# Fitting a nanobody to the helices of histone H1

The helices of this histone H1 target pose an awkward chemical problem: acidic, basic and aliphatic side chains lie close together. A binder has to cover nonpolar surface without stripping water from nearby charges that it cannot pair.

Target sequence, possibly a single domain: MSNPVTEKWTEIKTLIESIDLDIHKNAAGNASAGIRARKGLRLLKAQAAELVKITVELDKQKKLSR

Starting nanobody (VHH): EVQLVESGGGLVQPGGSLRLSCAASGFTFSTNDMYWVRQAPGKGLEWVSEIEFDGSTKKYPQSVRGRFTISRDNAKNTLYLQMNSLRPEDTAVYYCAKLKTLGIHPIENLDELVRGQGTLVTVSS

This is the structural model for those sequences.
């Protein structure tokens, strides 16, 4: 059974792994990897904000179902 | 479930313009890169444009650069393609698309995309 909170968290962990690869390439001098890493970081910020919203919405639904 | 519904296609003379729209639902639009792809009669699928999830970067192949403009409205969950200076070789079914899975790597083949049902654009005198 999928839970929207843990599903989003799994997506975030996968994204972090992709960013990690490009961070290390950029640190070694690869400028193209820097471009990808910066995009990944922008996306990570957006995804974290979305997870915050998902957790709040889940809490609201629990209260309504009481 | 992901839904992508294209509209705005039609018959237009060479040199004319069309604006395509794509209504998106069933996923978080504002965290997904979006794409236009097209399929000309008897041909394979061809990418036409890409726009990043926040609209910060737009990409085009040389065949359409300067004539086509991709845009998005994240408040309305809508993707657009403005097509100017249309040519007969632009005749195709145009599809709105997104990646099946999230990632930051460049798209490697078009099988990675989920697309809508398409809208037909015919450029003919």
């Amino acid at each position: 059974m999928s839970n929207p909170v843990t599903e989003k968290w799994t997506e975030i962990k996968t994204l972090i792994e992709s960013i990690d690869l490009d961070i290390h390439k950029n640190a070694a001098g690869n400028a193209s990897a820097g471009i990808r890493a910066r995009k990944g970081l922008r996306l990570l910020k957006a995804q974290a904000a979305e997870l915050v919203k998902i957790t709040v919405e889940l809490d609201k639904q629990k209260k309504l179902s009481r | 479930e992901v839904q992508l519904v294209e509209s705005g296609g039609g018959l237009v003379q060479p040199g004319g313009s069309l604006r395509l729209s794509c209504a998106a639902s069933g996923f978080t639009f504002s965290t997904n890169d979006m794409y236009w792809v097209r399929q000309a009669p008897g041909k394979g699928l061809e990418w036409v444009s890409e726009i990043e999830f926040d609209g910060s970067t737009k990409k085009y192949p040389q065949s359409v650069r300067g004539r086509f403009t991709i845009s998005r409205d994240n408040a309305k969950n809508t993707l657009y393609l403005q097509m100017n200076s249309l040519r007969p070789e632009d005749t195709a079914v145009y599809y709105c698309a997104k990646l099946k899975t999230l990632g930051i790597h460049p798209i490697e083949n078009l099988d990675e995309l989920v697309r809508g049902q398409g809208t037909l654009v015919t450029v003919s005198s």

Every structure and outcome here was computed, with prediction rather than experiment deciding each comparison. Numbering is sequential along each chain and follows no antibody scheme. Each trial was made on the current lead, meaning the best design up to that point, and residues belong to the binder unless assigned to the target.

## CDR1 and CDR2

With T31V+E52S, predicted affinity for the target decreased. The replacements removed a hydroxyl from CDR1 and a negative charge from CDR2. Neither the starting design nor this variant could be placed reliably on the target, so no contact explained the difference.

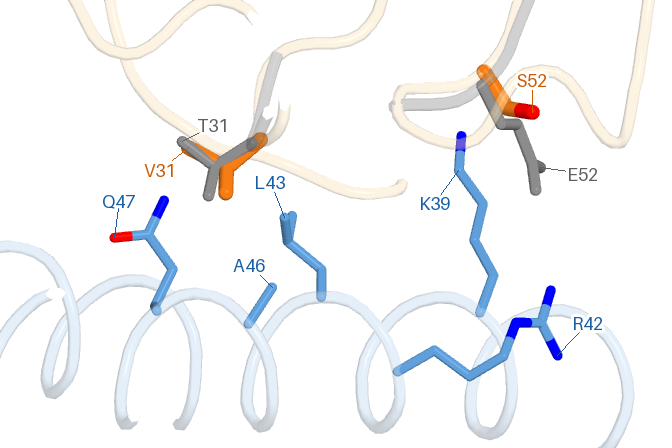
T31V+E52S, with old side chains in gray, new ones in orange, and target K39, R42, L43, A46 and Q47 in blue. In every panel, a dashed line is a polar contact in that particular model; the description keeps to bonds found in a majority of the models.

When T31Q+F53V+S56R was made, modelled recognition of the target deteriorated. This lengthened a polar side chain in CDR1, while CDR2 lost an aromatic ring and gained a positive charge. The binding geometry was again uncertain, and the starting design remained the current lead.

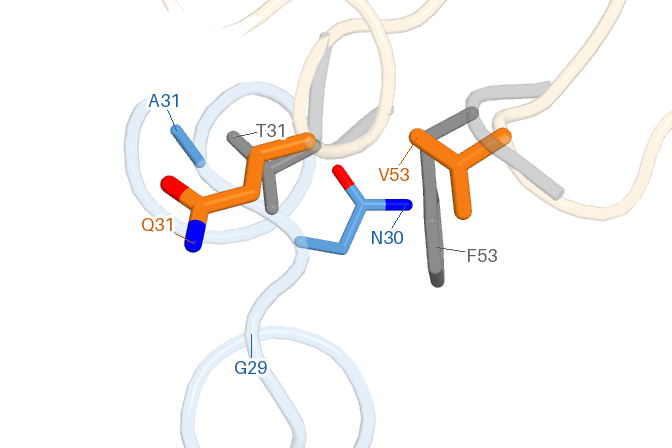
T31Q and F53V near target G29, N30 and A31, with the old binder laid onto the new pose.

## Position 104 in CDR3

I104Y yielded a binder predicted to grip the target more firmly than the start. It also had a well-defined pose, in which the tyrosine lay against target L15, S18, I19 and D22 on one helical stretch and target R36, K39 and G40 on another. Its side chain hydrogen-bonded to target D22 and to the backbone of target S18 and I19, while its own backbone bonded to target K39.

Tyrosine probably suited this spot because it combines a broad ring for packing with a polar tip, neither of which isoleucine offers. I104Y was carried forward.

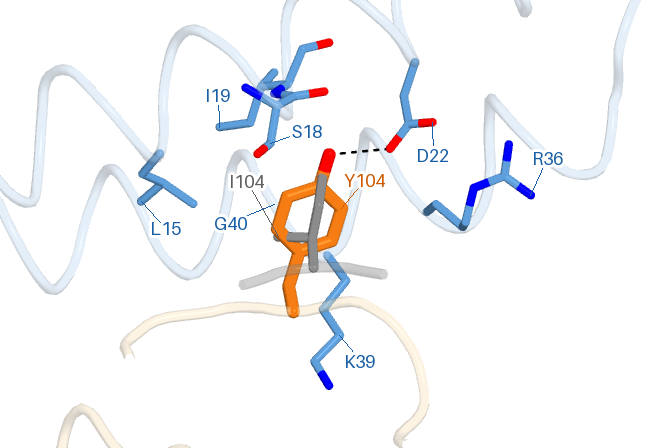
I104Y among target L15, S18, I19, D22, R36, K39 and G40.

## Around target K39 and R42

Where S56H was made, computed affinity climbed. In CDR2, serine had hydrogen-bonded to target R42, whereas histidine packed against it. Elsewhere, T31 lost a hydrogen bond to target Q47, and L102 lost contact with target L43. The ring may have covered the arginine well enough to outweigh those losses, and S56H joined the current lead.

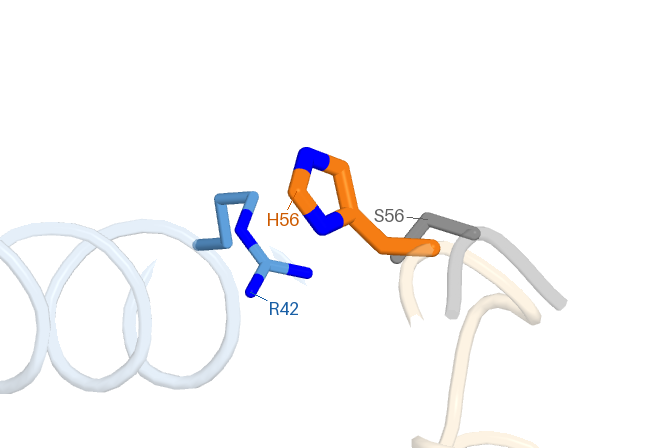
S56H beside target R42.

With E52D+F53R+H56A, expected affinity fell sharply. In the current lead, E52 formed salt bridges with target K39 and R42, F53 rested on target R42, L43 and A46, and H56 also touched that arginine. The variant had no dependable pose. Putting a positive charge in place of a ring beside two basic residues was a plausible cause, although the other replacements could have contributed.

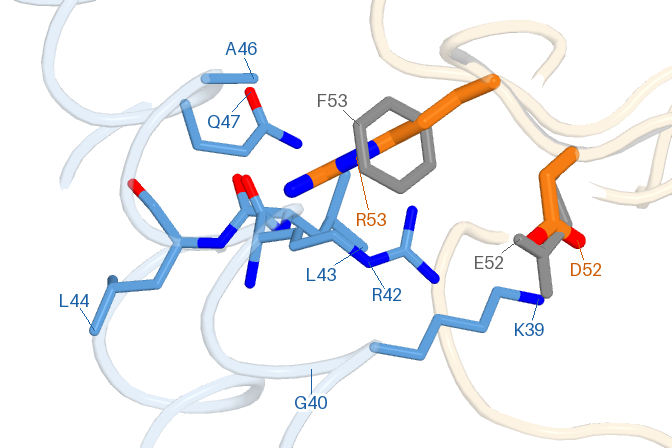
F53R and E52D laid onto the earlier pose, near target K39, R42, L43 and A46.

When D33E was made in CDR1, predicted recognition worsened. Either acid formed a salt bridge with target K39, but the surroundings changed: T31 traded packing on target Q47 for a hydrogen bond, T28 gained a hydrogen bond to target E50, and L102 reached target L15. These contacts did not explain the decline, though the shorter aspartate may have held the bridge with less strain. D33 stayed.

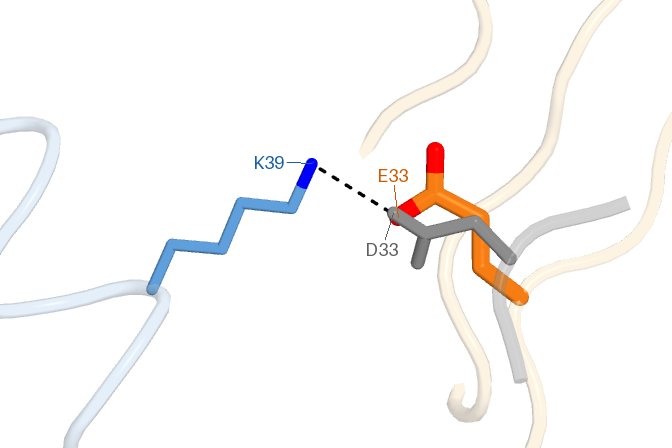
D33E beside target K39.

T31E+D33E gave a binder expected to hold the target far less firmly than the current lead. T31 had nestled against target A46 and Q47, and D33 had paired with target K39, but the double glutamate could not be positioned reliably. Because D33E alone had cost less, the additional damage pointed to T31E, which perhaps brought a long acid too near target E50.

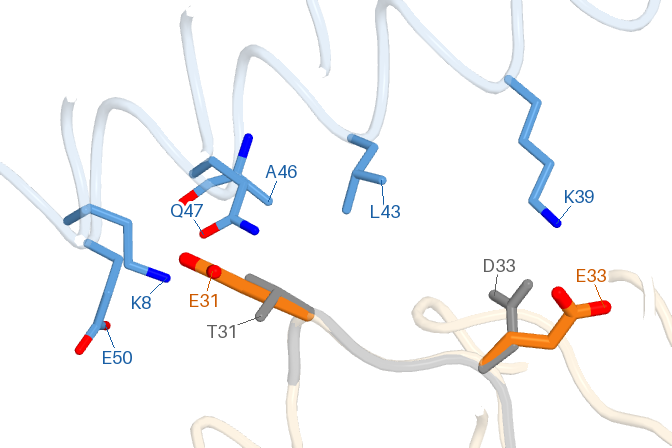
T31E+D33E laid onto the earlier pose, near target K39, A46, Q47 and E50.

Where E52D+H56V was made, modelled affinity slipped. D52 kept the salt bridges to target K39 and R42, V56 still packed against that arginine, and T31 gained a hydrogen bond to target Q47. The shorter acid or the smaller side chain at 56 may have met the same partners less well, but the trial could not separate the two. Neither was kept.

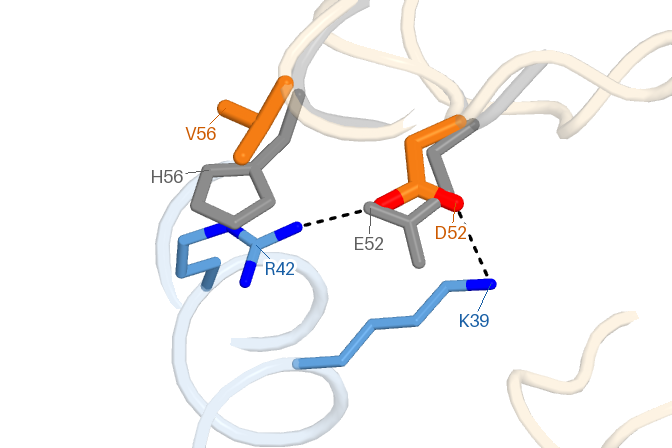
E52D+H56V with target K39 and R42.

## CDR3 contacts and the surface near target A46

With L102D+Y104D, predicted affinity dropped steeply, and no trustworthy pose remained. L102 had leaned on target E11, while Y104 had spanned the two helical stretches and bonded to target D22. The aspartates removed much of CDR3's packing surface and would have faced those two target acids, so lost packing and charge repulsion were both likely factors.

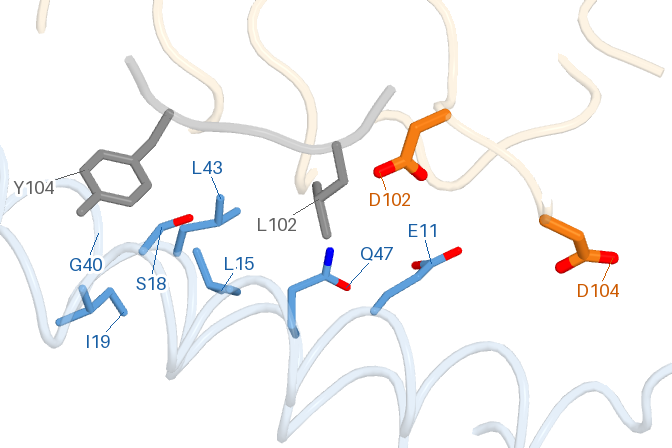
L102D+Y104D laid onto the earlier pose, near target E11, L15, S18, I19 and G40.

When T31M was made, computed recognition deteriorated. Methionine retained the contacts with target A46 and Q47 and extended to target E50, while T28 lost its own contact with that glutamate. The long, flexible side chain may simply have displaced a CDR1 neighbour, and the current lead kept its threonine.

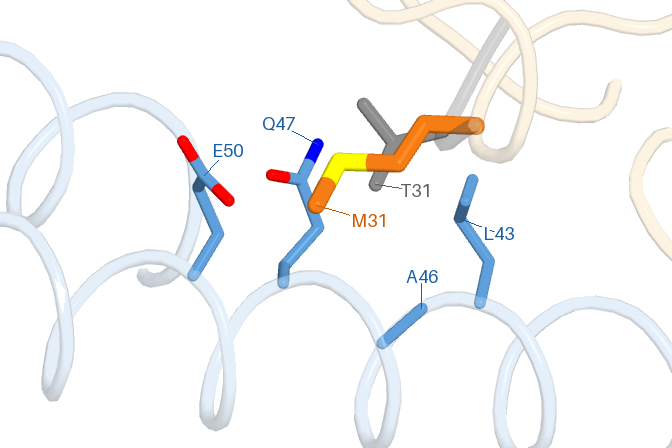
T31M with target L43, A46, Q47 and E50.

L102Y yielded a binder predicted to grip about as firmly as the current lead. Tyrosine packed against target E11 as leucine had, and added a hydrogen bond to it. Such a bond can be worth little when both partners are otherwise well hydrated, which may have been the case here. L102 was retained.

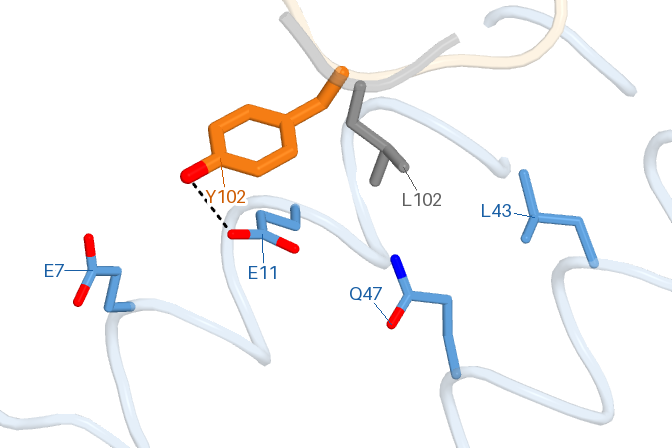
L102Y with target E7, E11, L43 and Q47.

Where Y104K was made, expected affinity declined. Lysine made no lasting contact with the target, giving up the tyrosine's packing and hydrogen bonds. It might in principle have paired with target D22, but a flexible cation was probably a poor substitute for a ring next to target R36 and K39.

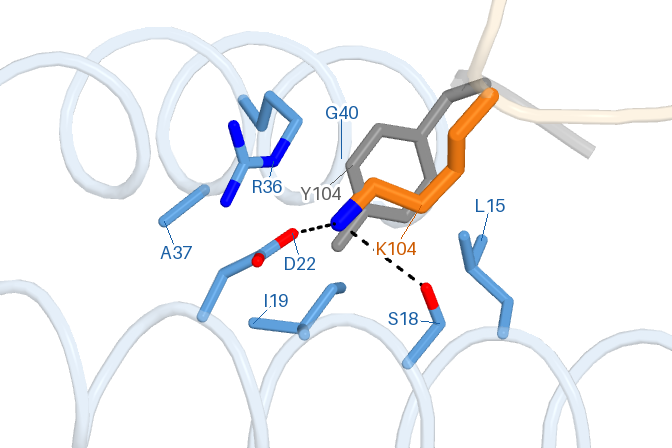
Y104K near target L15, S18, I19, D22 and R36.

With T31L+E52D+D54W, modelled affinity decreased greatly, and the binder's placement became uncertain. D54 in CDR2 had formed a salt bridge with target R42, which tryptophan could not replace. The same variant shortened E52, that arginine's other acidic partner, and added bulk where T31 met target A46 and Q47. Weaker charge pairing was a reasonable suspect, but no single replacement could be blamed.

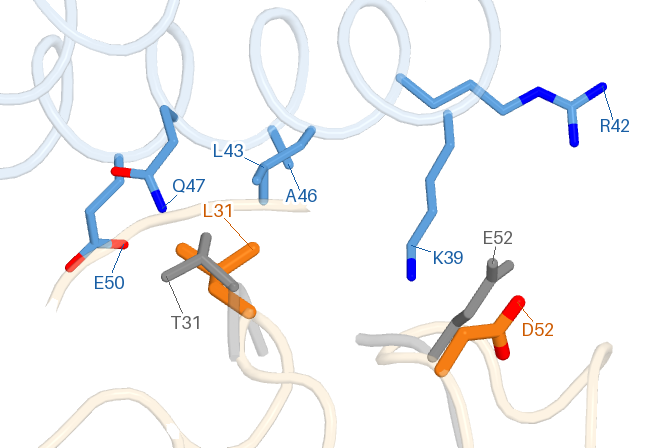
T31L and E52D with target K39, R42, L43, A46, Q47 and E50.

## The aromatic rings at 53 and 104

When F53Y was made, predicted recognition deteriorated severely. Phenylalanine had lain against target R42, L43 and A46, and one added hydroxyl left the binder without a convincing pose. The likeliest reading was a snug, largely nonpolar site with neither room nor a partner for that group, so F53 stayed.

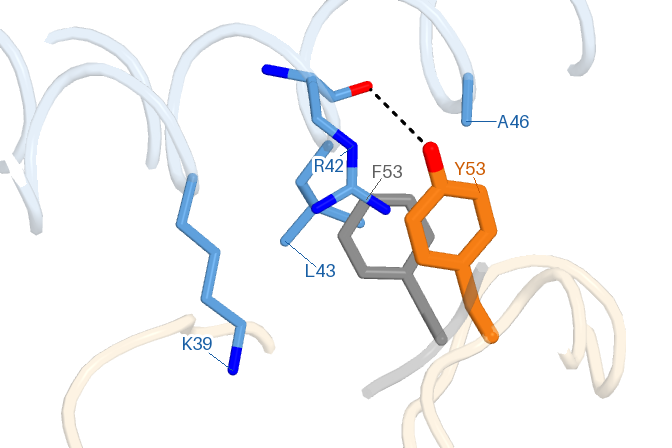
F53Y with target K39, R42, L43 and A46.

Y104F produced a binder computed to hold on less firmly than the current lead. The ring still touched target L15, S18 and K39, picked up target L43, and the backbone bond to target K39 survived. Gone were the hydrogen bonds to target S18, I19 and D22, along with packing on target I19, D22, R36 and G40.

The hydroxyl thus appeared both to make bonds and to seat the ring, and Y104 was retained. The same group was disfavored at 53 and favored at 104, a reason to examine the surroundings before calling a swap between these rings conservative.

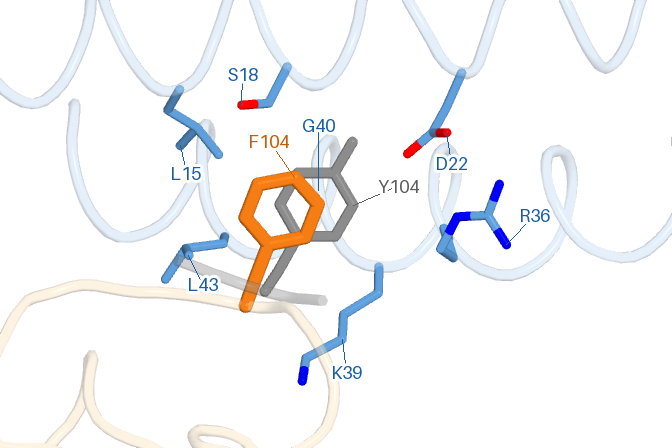
Y104F among target L15, S18, D22, R36, K39, G40 and L43.

## CDR1 near target E50

Where T28Y+S30T+T31V was made, predicted affinity rose. Position 28 moved from target E50 to pack its new ring on target K8 and I54. T30 hydrogen-bonded to target E50, where serine had made no persistent contact, and V31 added target L43 to the existing contacts with target A46 and Q47.

Valine is close to threonine in size, so it may have supplied nonpolar surface without crowding. Still, the credit belonged to the group, and all three were carried forward. T31V had also been part of the losing first trial, with a different companion and background.

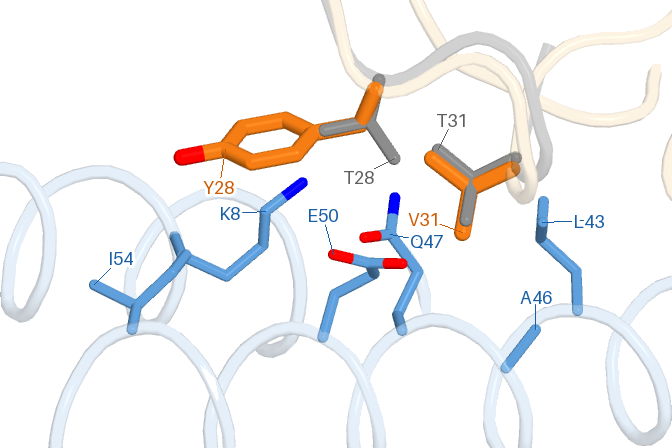
T31V and T28Y with target K8, L43, A46, Q47, E50 and I54.

## Position 56 and the CDR3 loop

With H56D+Y104V, expected affinity fell a long way. D56 packed against target R42 and added a salt bridge to it, but V104 kept no stable contact where tyrosine had made so many. The binder shifted, and L102 came away from target E11. Losing the tyrosine probably dominated, in line with the other replacements of Y104, although H56D was never tested alone. The current lead was unchanged.

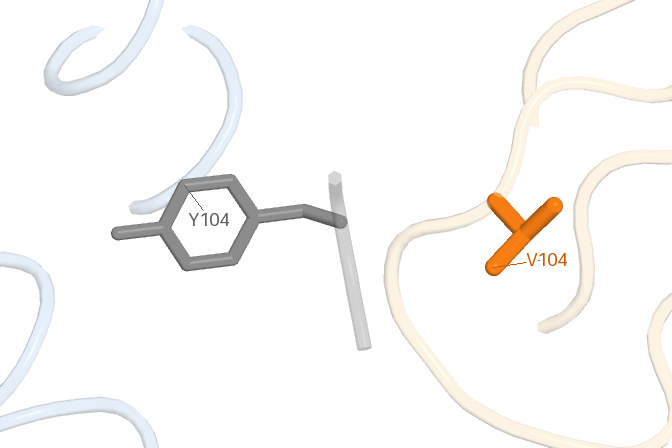
Y104V with the old binder laid onto the new pose and no target residue close enough to be drawn.

When L99S+E108K was made, modelled recognition improved. Neither CDR3 position touched the target consistently before or after, so their contacts did not explain the gain. A smaller, polar residue at 99 and a reversed charge at 108 might have altered the loop's shape or electrostatics, but that was only conjecture. Both were kept.

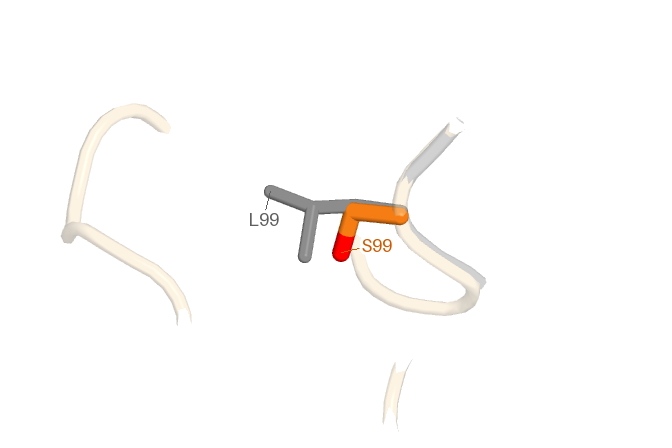
L99S, with no target residue close enough to be drawn.

## The whole interface

The best design overall carried T28Y+S30T+T31V+S56H+L99S+I104Y+E108K. It was predicted to bind far better than the start, with a confidently modelled interface.

Final sequence: EVQLVESGGGLVQPGGSLRLSCAASGFYFTVNDMYWVRQAPGKGLEWVSEIEFDGHTKKYPQSVRGRFTISRDNAKNTLYLQMNSLRPEDTAVYYCAKSKTLGYHPIKNLDELVRGQGTLVTVSS

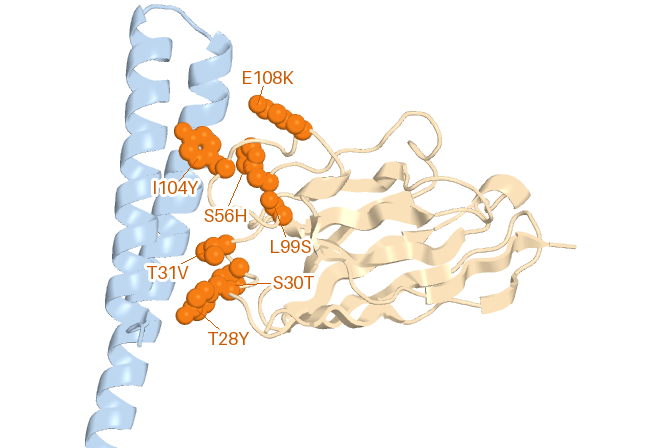
The final complex, with the target pale blue, the binder pale orange and side chains that differ from the start as orange spheres.

The predictions favored two distinct aromatic anchors: tyrosine at 104, packing between the helical stretches and bonding to target D22 and nearby backbone, and phenylalanine at 53, against target K39, R42, L43 and A46. Around target K39 and R42, they favored the acids D33, E52 and D54 at their original lengths, with H56 covering the arginine.

In CDR1, the favored combination was a ring at 28 for target K8 and I54, a small hydroxyl-bearing residue at 30 for target E50, and a compact valine at 31. Position 102 accepted leucine or tyrosine, while S99 and K108 helped as a pair without steady contacts of their own.

On these predictions, the things to avoid were losing the ring or hydroxyl at 104, adding a hydroxyl at 53, and lengthening the side chain at 31 or 33. Combined replacements also argued, less directly, against placing like charges opposite the target's or trimming the acids around target R42.